A strand edge offers backbone hydrogen bonds, while a neighboring helix offers a mixture of greasy and charged side chains. How does one small protein satisfy both kinds of chemistry at once? That is the problem this site poses on a Bet v I/Major latex protein domain-containing protein from the 50 kb inversion clade.

The target sequence: MSLVGKISTEIGVHATAAKWFNLFATKLHHVQNLTDRVHGTKLHHGEDWHHNESIKHWTYTIDGKVTTCQERIESVDEANKTIIYKLFNGDIDQQFKHFKLIFQAIEKNDGGAIIKWTIEYEKVADEVDPPYGYIEYVHKCTRDIDAHLLKA

Our starting point, a 64-residue minibinder: VLSLKQLLKEAVDILKNSNKELEYPATEQEDVPGPVYSEPIVKKDGTIYIRRKDNPEVSITIEL

Modelled complex:
Amino acid sequence: MSLVGKISTEIGVHATAAKWFNLFATKLHHVQNLTDRVHGTKLHHGEDWHHNESIKHWTYTIDGKVTTCQERIESVDEANKTIIYKLFNGDIDQQFKHFKLIFQAIEKNDGGAIIKWTIEYEKVADEVDPPYGYIEYVHKCTRDIDAHLLKA
Amino acid sequence: VLSLKQLLKEAVDILKNSNKELEYPATEQEDVPGPVYSEPIVKKDGTIYIRRKDNPEVSITIEL
């Protein structure tokens, strides 16, 4: 039985793909103010949140439990509005040896966007569940963020 | 109504065990209302697909 897996989710939203991508590509630190599931974030070193060498600390809630990780950007594809994050070091290590979170904003013909979140992961042991709690987490975060982006 | 996590967990368990029928709770009520999802569909490429019934723009795909 493989410890490696992949889950994706697509969520229709009302803000444009450009607004969504701009938030994550240039204003990542604002996310802590946009959803009640994220409790805080801090830049580990320096002042640049969006450099691929910058490490961020995150505190958030999964399945009703306060959870931590560090995060770095692995790649940014502006043409496809896709950002790949590596999550590591923190409470997340209790369940996952590798955890990659992929954000993509996809344009819709009639306004708004489809937000696609993909999780590629390796579990620490066979009895560990796949990251289903993170799917619920991104659903909630996506709804909250969209509501904020519509106000702006 | 199954929580999203319980539905995902049961769909994957059925695939891993090669069993004939999906086991959904008959009628399980939660204190907090949640969205209602479709029964999982096993696509021909082996992935599991689930869609939210009241908002078809929300979907989940599981790849083992």

All structures and binding effects here come from prediction, not measurement. Each design adds mutations to the incumbent, the best binder so far.

The first design is L4M, in the binder's helix, where Leu4 packs against target Glu136. This variant is likely to bind about as well as the incumbent. Met4 rests on target His139 instead, and binder Glu63 loses its salt bridge to target Lys6. One flexible hydrophobic side chain apparently stands in for another.

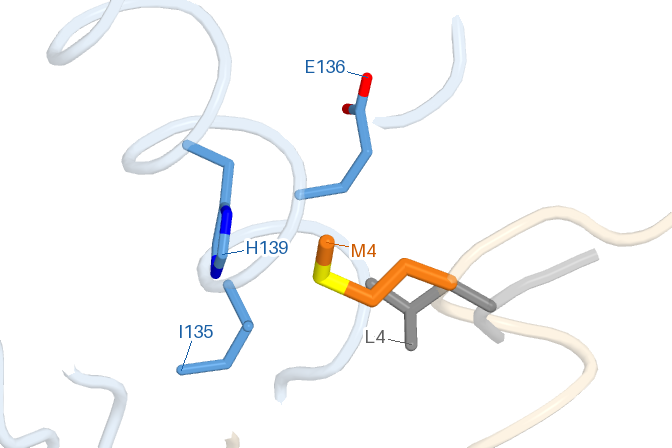
L4M near target Ile135, Glu136 and His139, with the old side chain gray, the new one orange and target residues blue. The close-ups each come from a single predicted structure, whose polar contacts are dashed; a bond that most other predictions lack is treated as absent in the text.

K5L+K9I+E57L replaces three charged residues. Helix residues Lys5 and Lys9 lie against target Tyr132 and pair with target Asp63 and Asp129, respectively. Loop residue Glu57 forms a backbone hydrogen bond with target Gly12 and a salt bridge with target Lys108. With these mutations, binding is predicted to go down. No reliable bound structure emerges. Removing three ion pairs is a plausible cause, though their shares can't be separated.

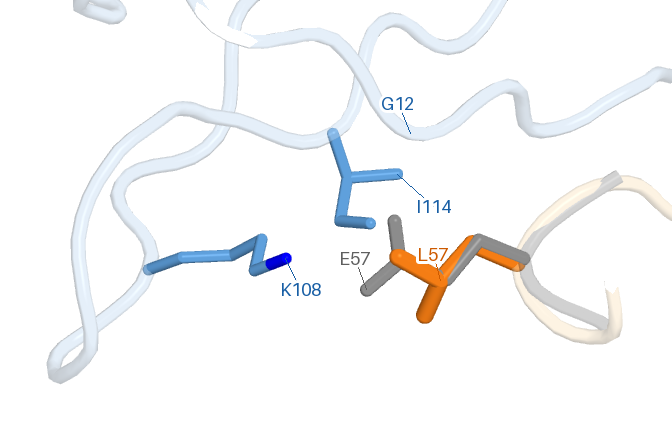
E57L beside target Gly12, Lys108 and Ile114.

In E39Y+K53I+E63D, binder Glu39 and Lys53 have no lasting target contacts, while Glu63, on the binder's fourth strand, holds target Lys6 through backbone bonding, packing and a salt bridge. The predicted effect is essentially nothing. The shorter aspartate keeps everything but the salt bridge, and binder Leu4 and Val12 gain packing on target His139 and Tyr132, perhaps compensating.

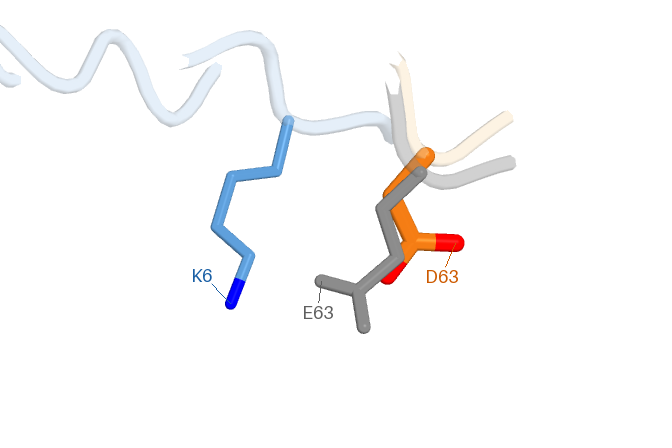
E63D beside target Lys6.

K16N+E57R changes helix residue Lys16, which touches target Met1, and Glu57, the partner of target Lys108. In silico, it looks like a downgrade. The binder's placement becomes uncertain. Arginine would put a positive charge beside Lys108, a possible source of repulsion, but the Lys16 change could also matter.

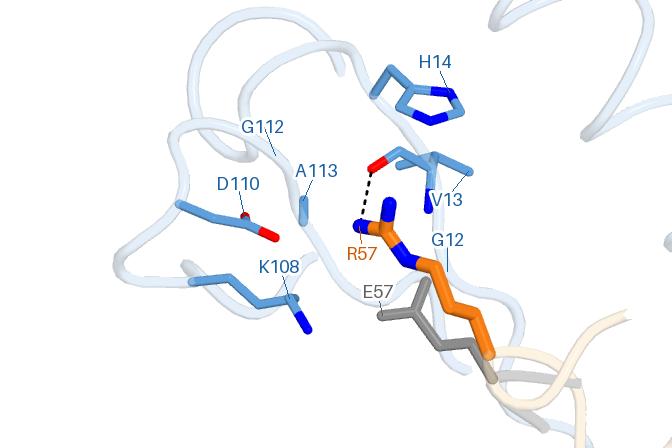
E57R with nearby target residues, including Gly12, His14, Lys108 and Asp110.

P40S alters the binder's second strand, where Pro40 makes no consistent target contact. The complex is likely tighter, and this design becomes the incumbent. Ser40 makes no such contact either, but binder Leu4 gains packing on target His139 while Val58 leaves target Ile11. Proline lacks the backbone NH that strands use for pairing, so serine may help the binder's own sheet.

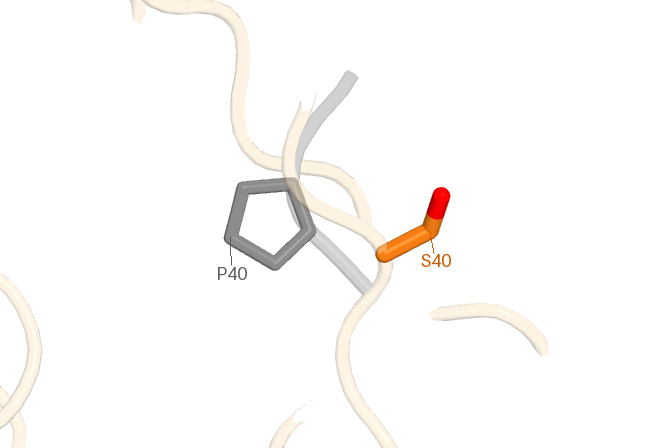
P40S, with the old binder overlaid on the new pose and no target residue close enough to draw.

L4V+E57N touches both sides of the interface. Leu4 now packs on target Glu136 and His139, with a backbone hydrogen bond to the former, and Glu57 contacts target Gly12, Lys108 and Ile114. The variant is expected to bind far less avidly. No dependable pose is found. Both replacements are shorter and may not reach their partners.

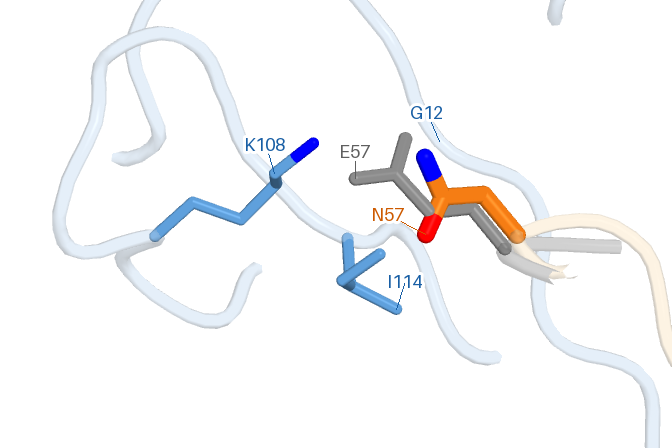
E57N beside target Gly12, Lys108 and Ile114.

P33K+E63D changes Pro33, a loop residue without steady target contacts, and Glu63, which bonds to the backbone of target Lys6 and packs against it. Modelled binding stays flat. Lys33 finds no partner, and the aspartate adds a salt bridge to Lys6. That ion pair comes and goes between models, so it probably counts for little.

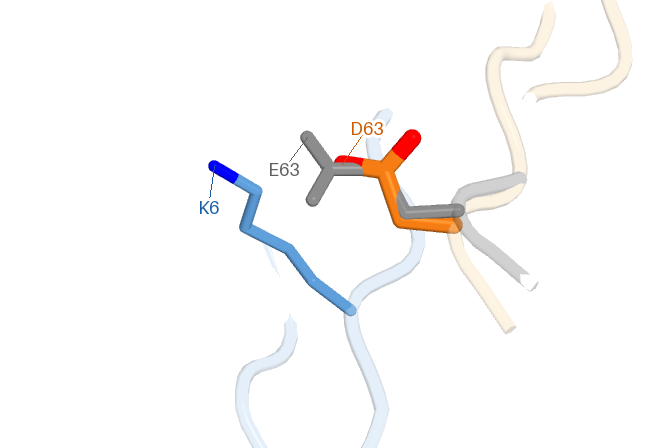
E63D next to target Lys6.

Next comes Q29D+E30P+S59T. In a binder loop, Gln29 has no regular partner and Glu30 pairs with target Arg37; on the fourth strand, Ser59 hydrogen-bonds to target Thr9 and Glu10. The mutations improve predicted binding, and all three carry forward. Thr59 preserves those bonds, neither loop residue holds a steady contact, and Glu57 stops packing on target Lys108. The contacts don't explain the gain, though threonine suits strands and proline may stiffen the loop.

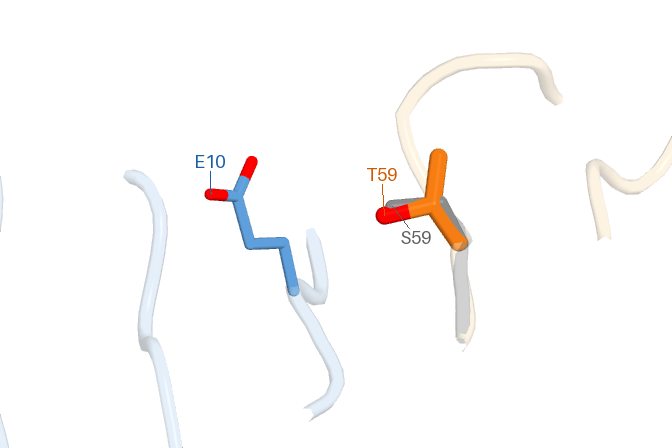
S59T beside target Glu10.

S3N+V12M+D29L replaces Ser3, which grazes target Glu136, helix residue Val12, which packs on target Tyr132, and Asp29, which has no stable partner. Computationally, this looks like a major downgrade. The model cannot place the binder with confidence. Methionine might crowd the tyrosine, but nothing singles it out.

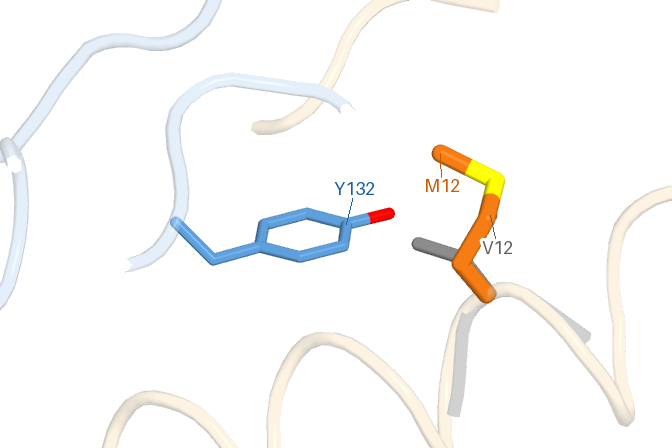
V12M beside target Tyr132.

E39Y+E63D revisits Glu39, still without a target partner, and Glu63, currently salt-bridged to target Lys6. The complex is likely much tighter, making this the incumbent. Tyr39 makes no steady contact, and the aspartate drops the salt bridge while keeping its backbone bond. The gains lie elsewhere: binder Ser3 hydrogen-bonds to target Glu136, and binder Glu28 and Asp29 pair with target Arg143 and Arg37. The loop may be better positioned. These mutations looked neutral alongside K53I on the starting binder, so context seems to matter.

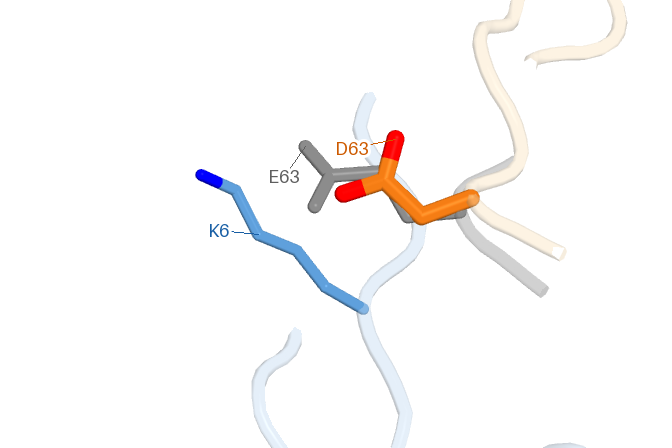
E63D and target Lys6.

L4D+L8Q+I62T makes three hydrophobic residues polar. Leu4 packs on target Glu136 and His139, Leu8 on target Tyr132 and Ile135, and Ile62 on target Ile7. The variant is likely to bind far more weakly. No convincing complex forms in the model. Burying polar groups here is probably costly, and Asp4 would also face the negative charge of Glu136.

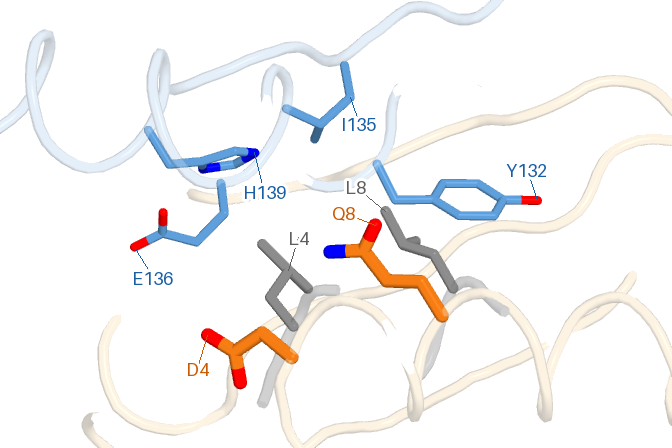
L4D+L8Q near target Tyr132, Ile135, Glu136 and His139.

E28F+D29S+D31K rewrites the binder's acidic loop, where Glu28 pairs with target Arg143, Asp29 and Asp31 pair with target Arg37, and Asp29 also touches target Lys140. Binding is expected to fall. Phe28 packs on target His139 and Lys140, Ser29 has no lasting contact, and Lys31 only brushes target Asp63 and Gly64. Aromatic packing seems a poor exchange for three salt bridges on this basic patch.

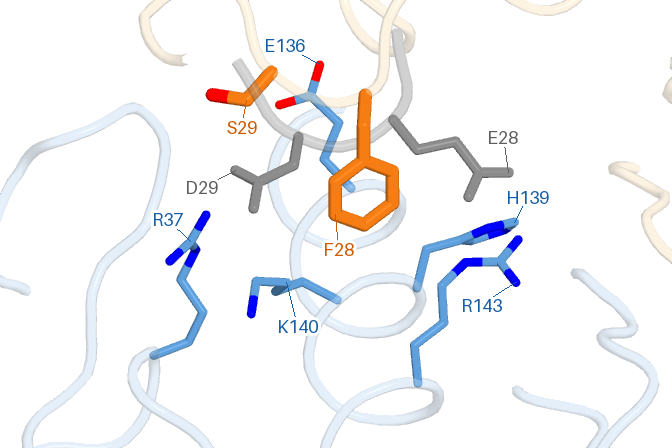
E28F+D29S near target Arg37, Glu136, His139, Lys140 and Arg143.

L4M+E57Y returns to Leu4, against target Glu136 and His139, and Glu57, against target Gly12, Lys108 and Ile114. It does essentially nothing to predicted binding. Met4 keeps leucine's contacts, while Tyr57 retains the Gly12 backbone bond and packs on Lys108 and Ile114. Binder Ser3 loses its hydrogen bond to target Glu136. The salt bridge at 57 is evidently dispensable here, perhaps because the ring's packing replaces it.

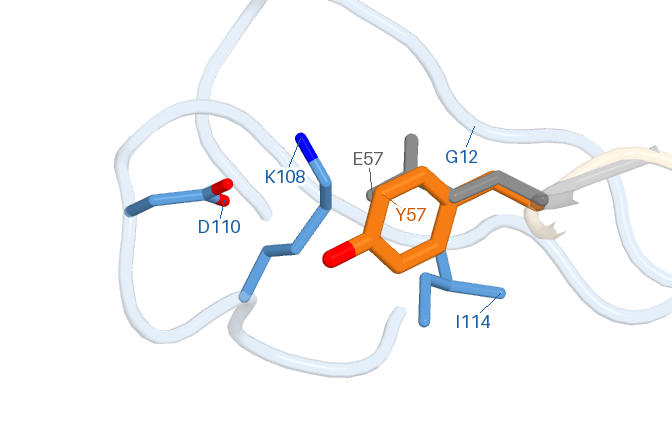
E57Y beside target Gly12, Lys108, Asp110 and Ile114.

E28D+P30D changes Glu28, paired with target Arg143, and Pro30, which now rests on target Glu136. In silico, it looks like a wash. Asp28 keeps the salt bridge and adds a backbone hydrogen bond. Asp30 pairs with target Arg37 but sits near Glu136, so attraction and repulsion may cancel.

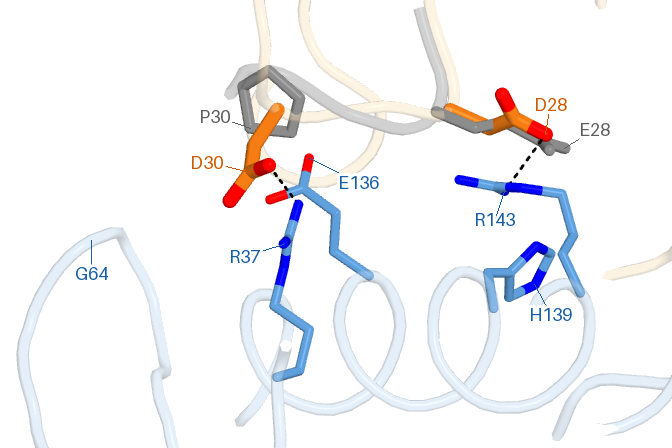
E28D+P30D near target Arg37, Glu136, His139 and Arg143.

D13E lengthens a binder helix residue with no persistent target contact. The complex is likely no different from the incumbent's. Glu13 also finds no partner, and keeping the charge presumably leaves little for the target to notice.

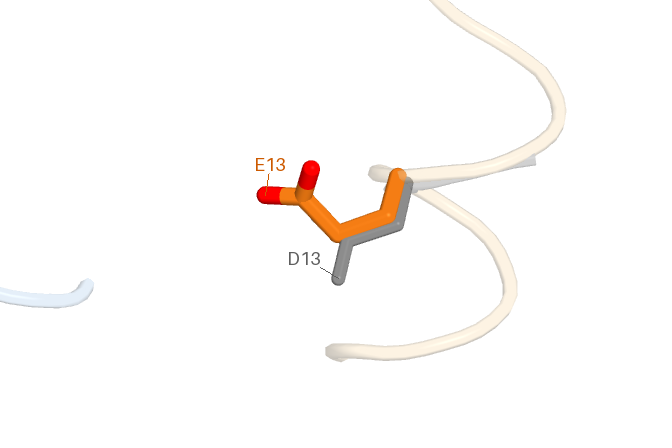
D13E, with no target residue close enough to draw.

L4T+V58Y replaces Leu4, on target Glu136 and His139, and strand residue Val58, which only skims target Glu10 and His139. This variant is predicted to bind less avidly. Thr4 keeps Glu136 but loses His139, which Tyr58 now packs against and hydrogen-bonds to. Binder Lys5 and Val12 lose packing on target Gly133 and Tyr132, suggesting a less snugly seated helix.

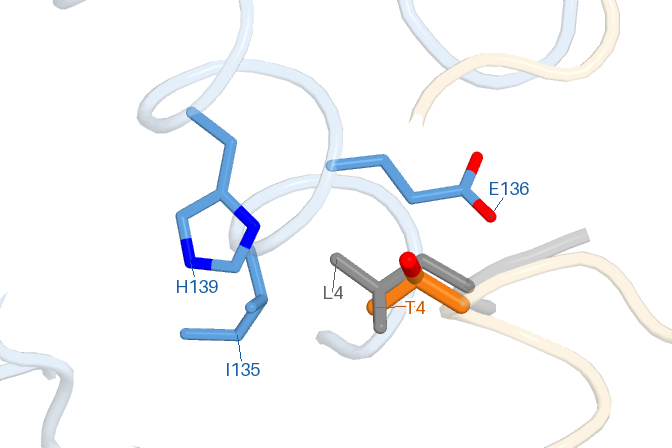
L4T near target Ile135, Glu136 and His139.

L4A+E28Y+P30Y changes Leu4 again, along with Glu28 and Pro30, which contact target Arg143 and Glu136, respectively. Computed binding drops sharply. Ala4 retains only packing on Glu136. Tyr28 lies on target Glu136 and His139, and Tyr30 reaches target Arg37, Asp63 and Glu136. The Arg143 salt bridge disappears, as do the hydrogen bonds from binder residues 3, 4 and 5 to Glu136. The new rings may displace a helix whose anchor has shrunk.

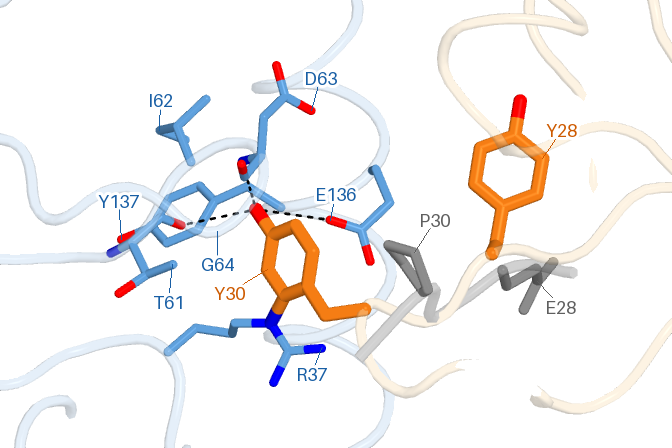
E28Y+P30Y among target residues including Arg37, Asp63, Glu136 and Tyr137.

V32G+P33K+V42T alters two loop residues and one in the second strand, none in steady contact with the target. Predicted binding improves, and the design becomes the incumbent. The replacements make no steady contacts either. Binder Pro30 gains packing on target Arg37 and Lys140, although Asp31 nears the like-charged target Asp36, and the Ser3 hydrogen bond and Asp29 salt bridge are lost. A more flexible loop may settle differently, but the contacts give no clear explanation.

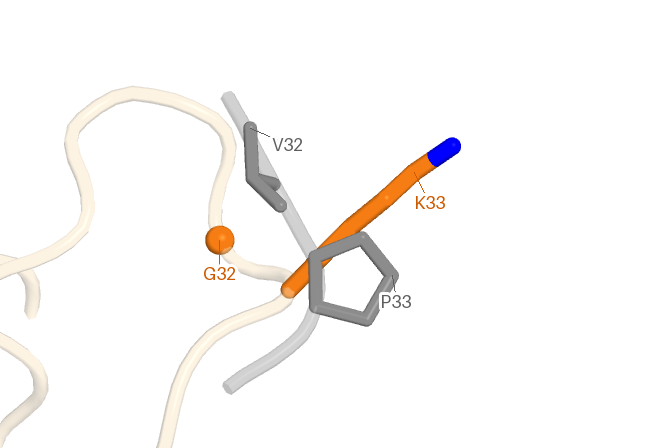
V32G+P33K, with the old binder overlaid on the new pose and no target residue close enough to draw.

That design is the overall best, with a confidently modelled interface and much stronger predicted binding than the start. It carries Q29D+E30P+V32G+P33K+E39Y+P40S+V42T+S59T+E63D.

The final sequence: VLSLKQLLKEAVDILKNSNKELEYPATEDPDGKGPVYSYSITKKDGTIYIRRKDNPEVTITIDL

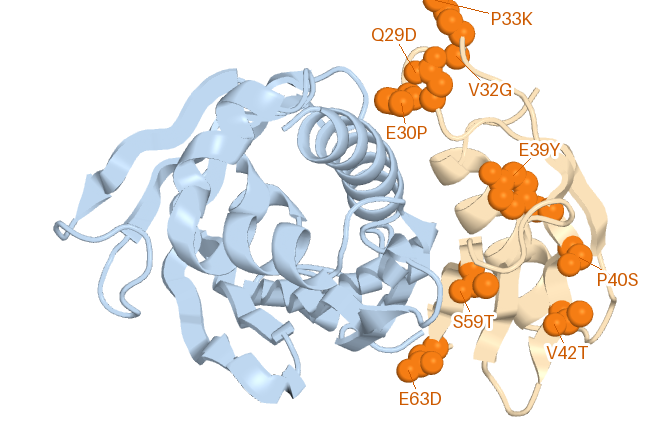
The final complex, with the target pale blue, the binder pale orange and side chains that differ from the start as orange spheres.

For this target, the predictions favor a binder strand whose residues 57 to 63 pair with the target's backbone from Gly12 to Lys6, with hydrophobic Ile60 and Ile62 against target Ile135 and Ile7. Either acid serves at 63, and glutamate or tyrosine at 57. On the binder's helix, they favor leucine or methionine at 4, Leu8 and Val12 against target Tyr132, and lysines at 5 and 9 facing target Asp63 and Asp129. The loop does best with acids at 28 and 31 for target Arg143 and Arg37, and accepts proline or aspartate at 30.

The models discourage small or polar residues at binder position 4, polar replacements in the hydrophobic patch, stripping the helix's lysines, and trading loop acids for aromatics. Leucine, arginine and asparagine at 57 also appear only in weaker predictions. All these warnings come from combined mutations, so individual blame remains uncertain. Finally, look beyond the interface: every predicted improvement includes a mutation at a position with no steady target contact, which suggests that the binder's own shape matters too.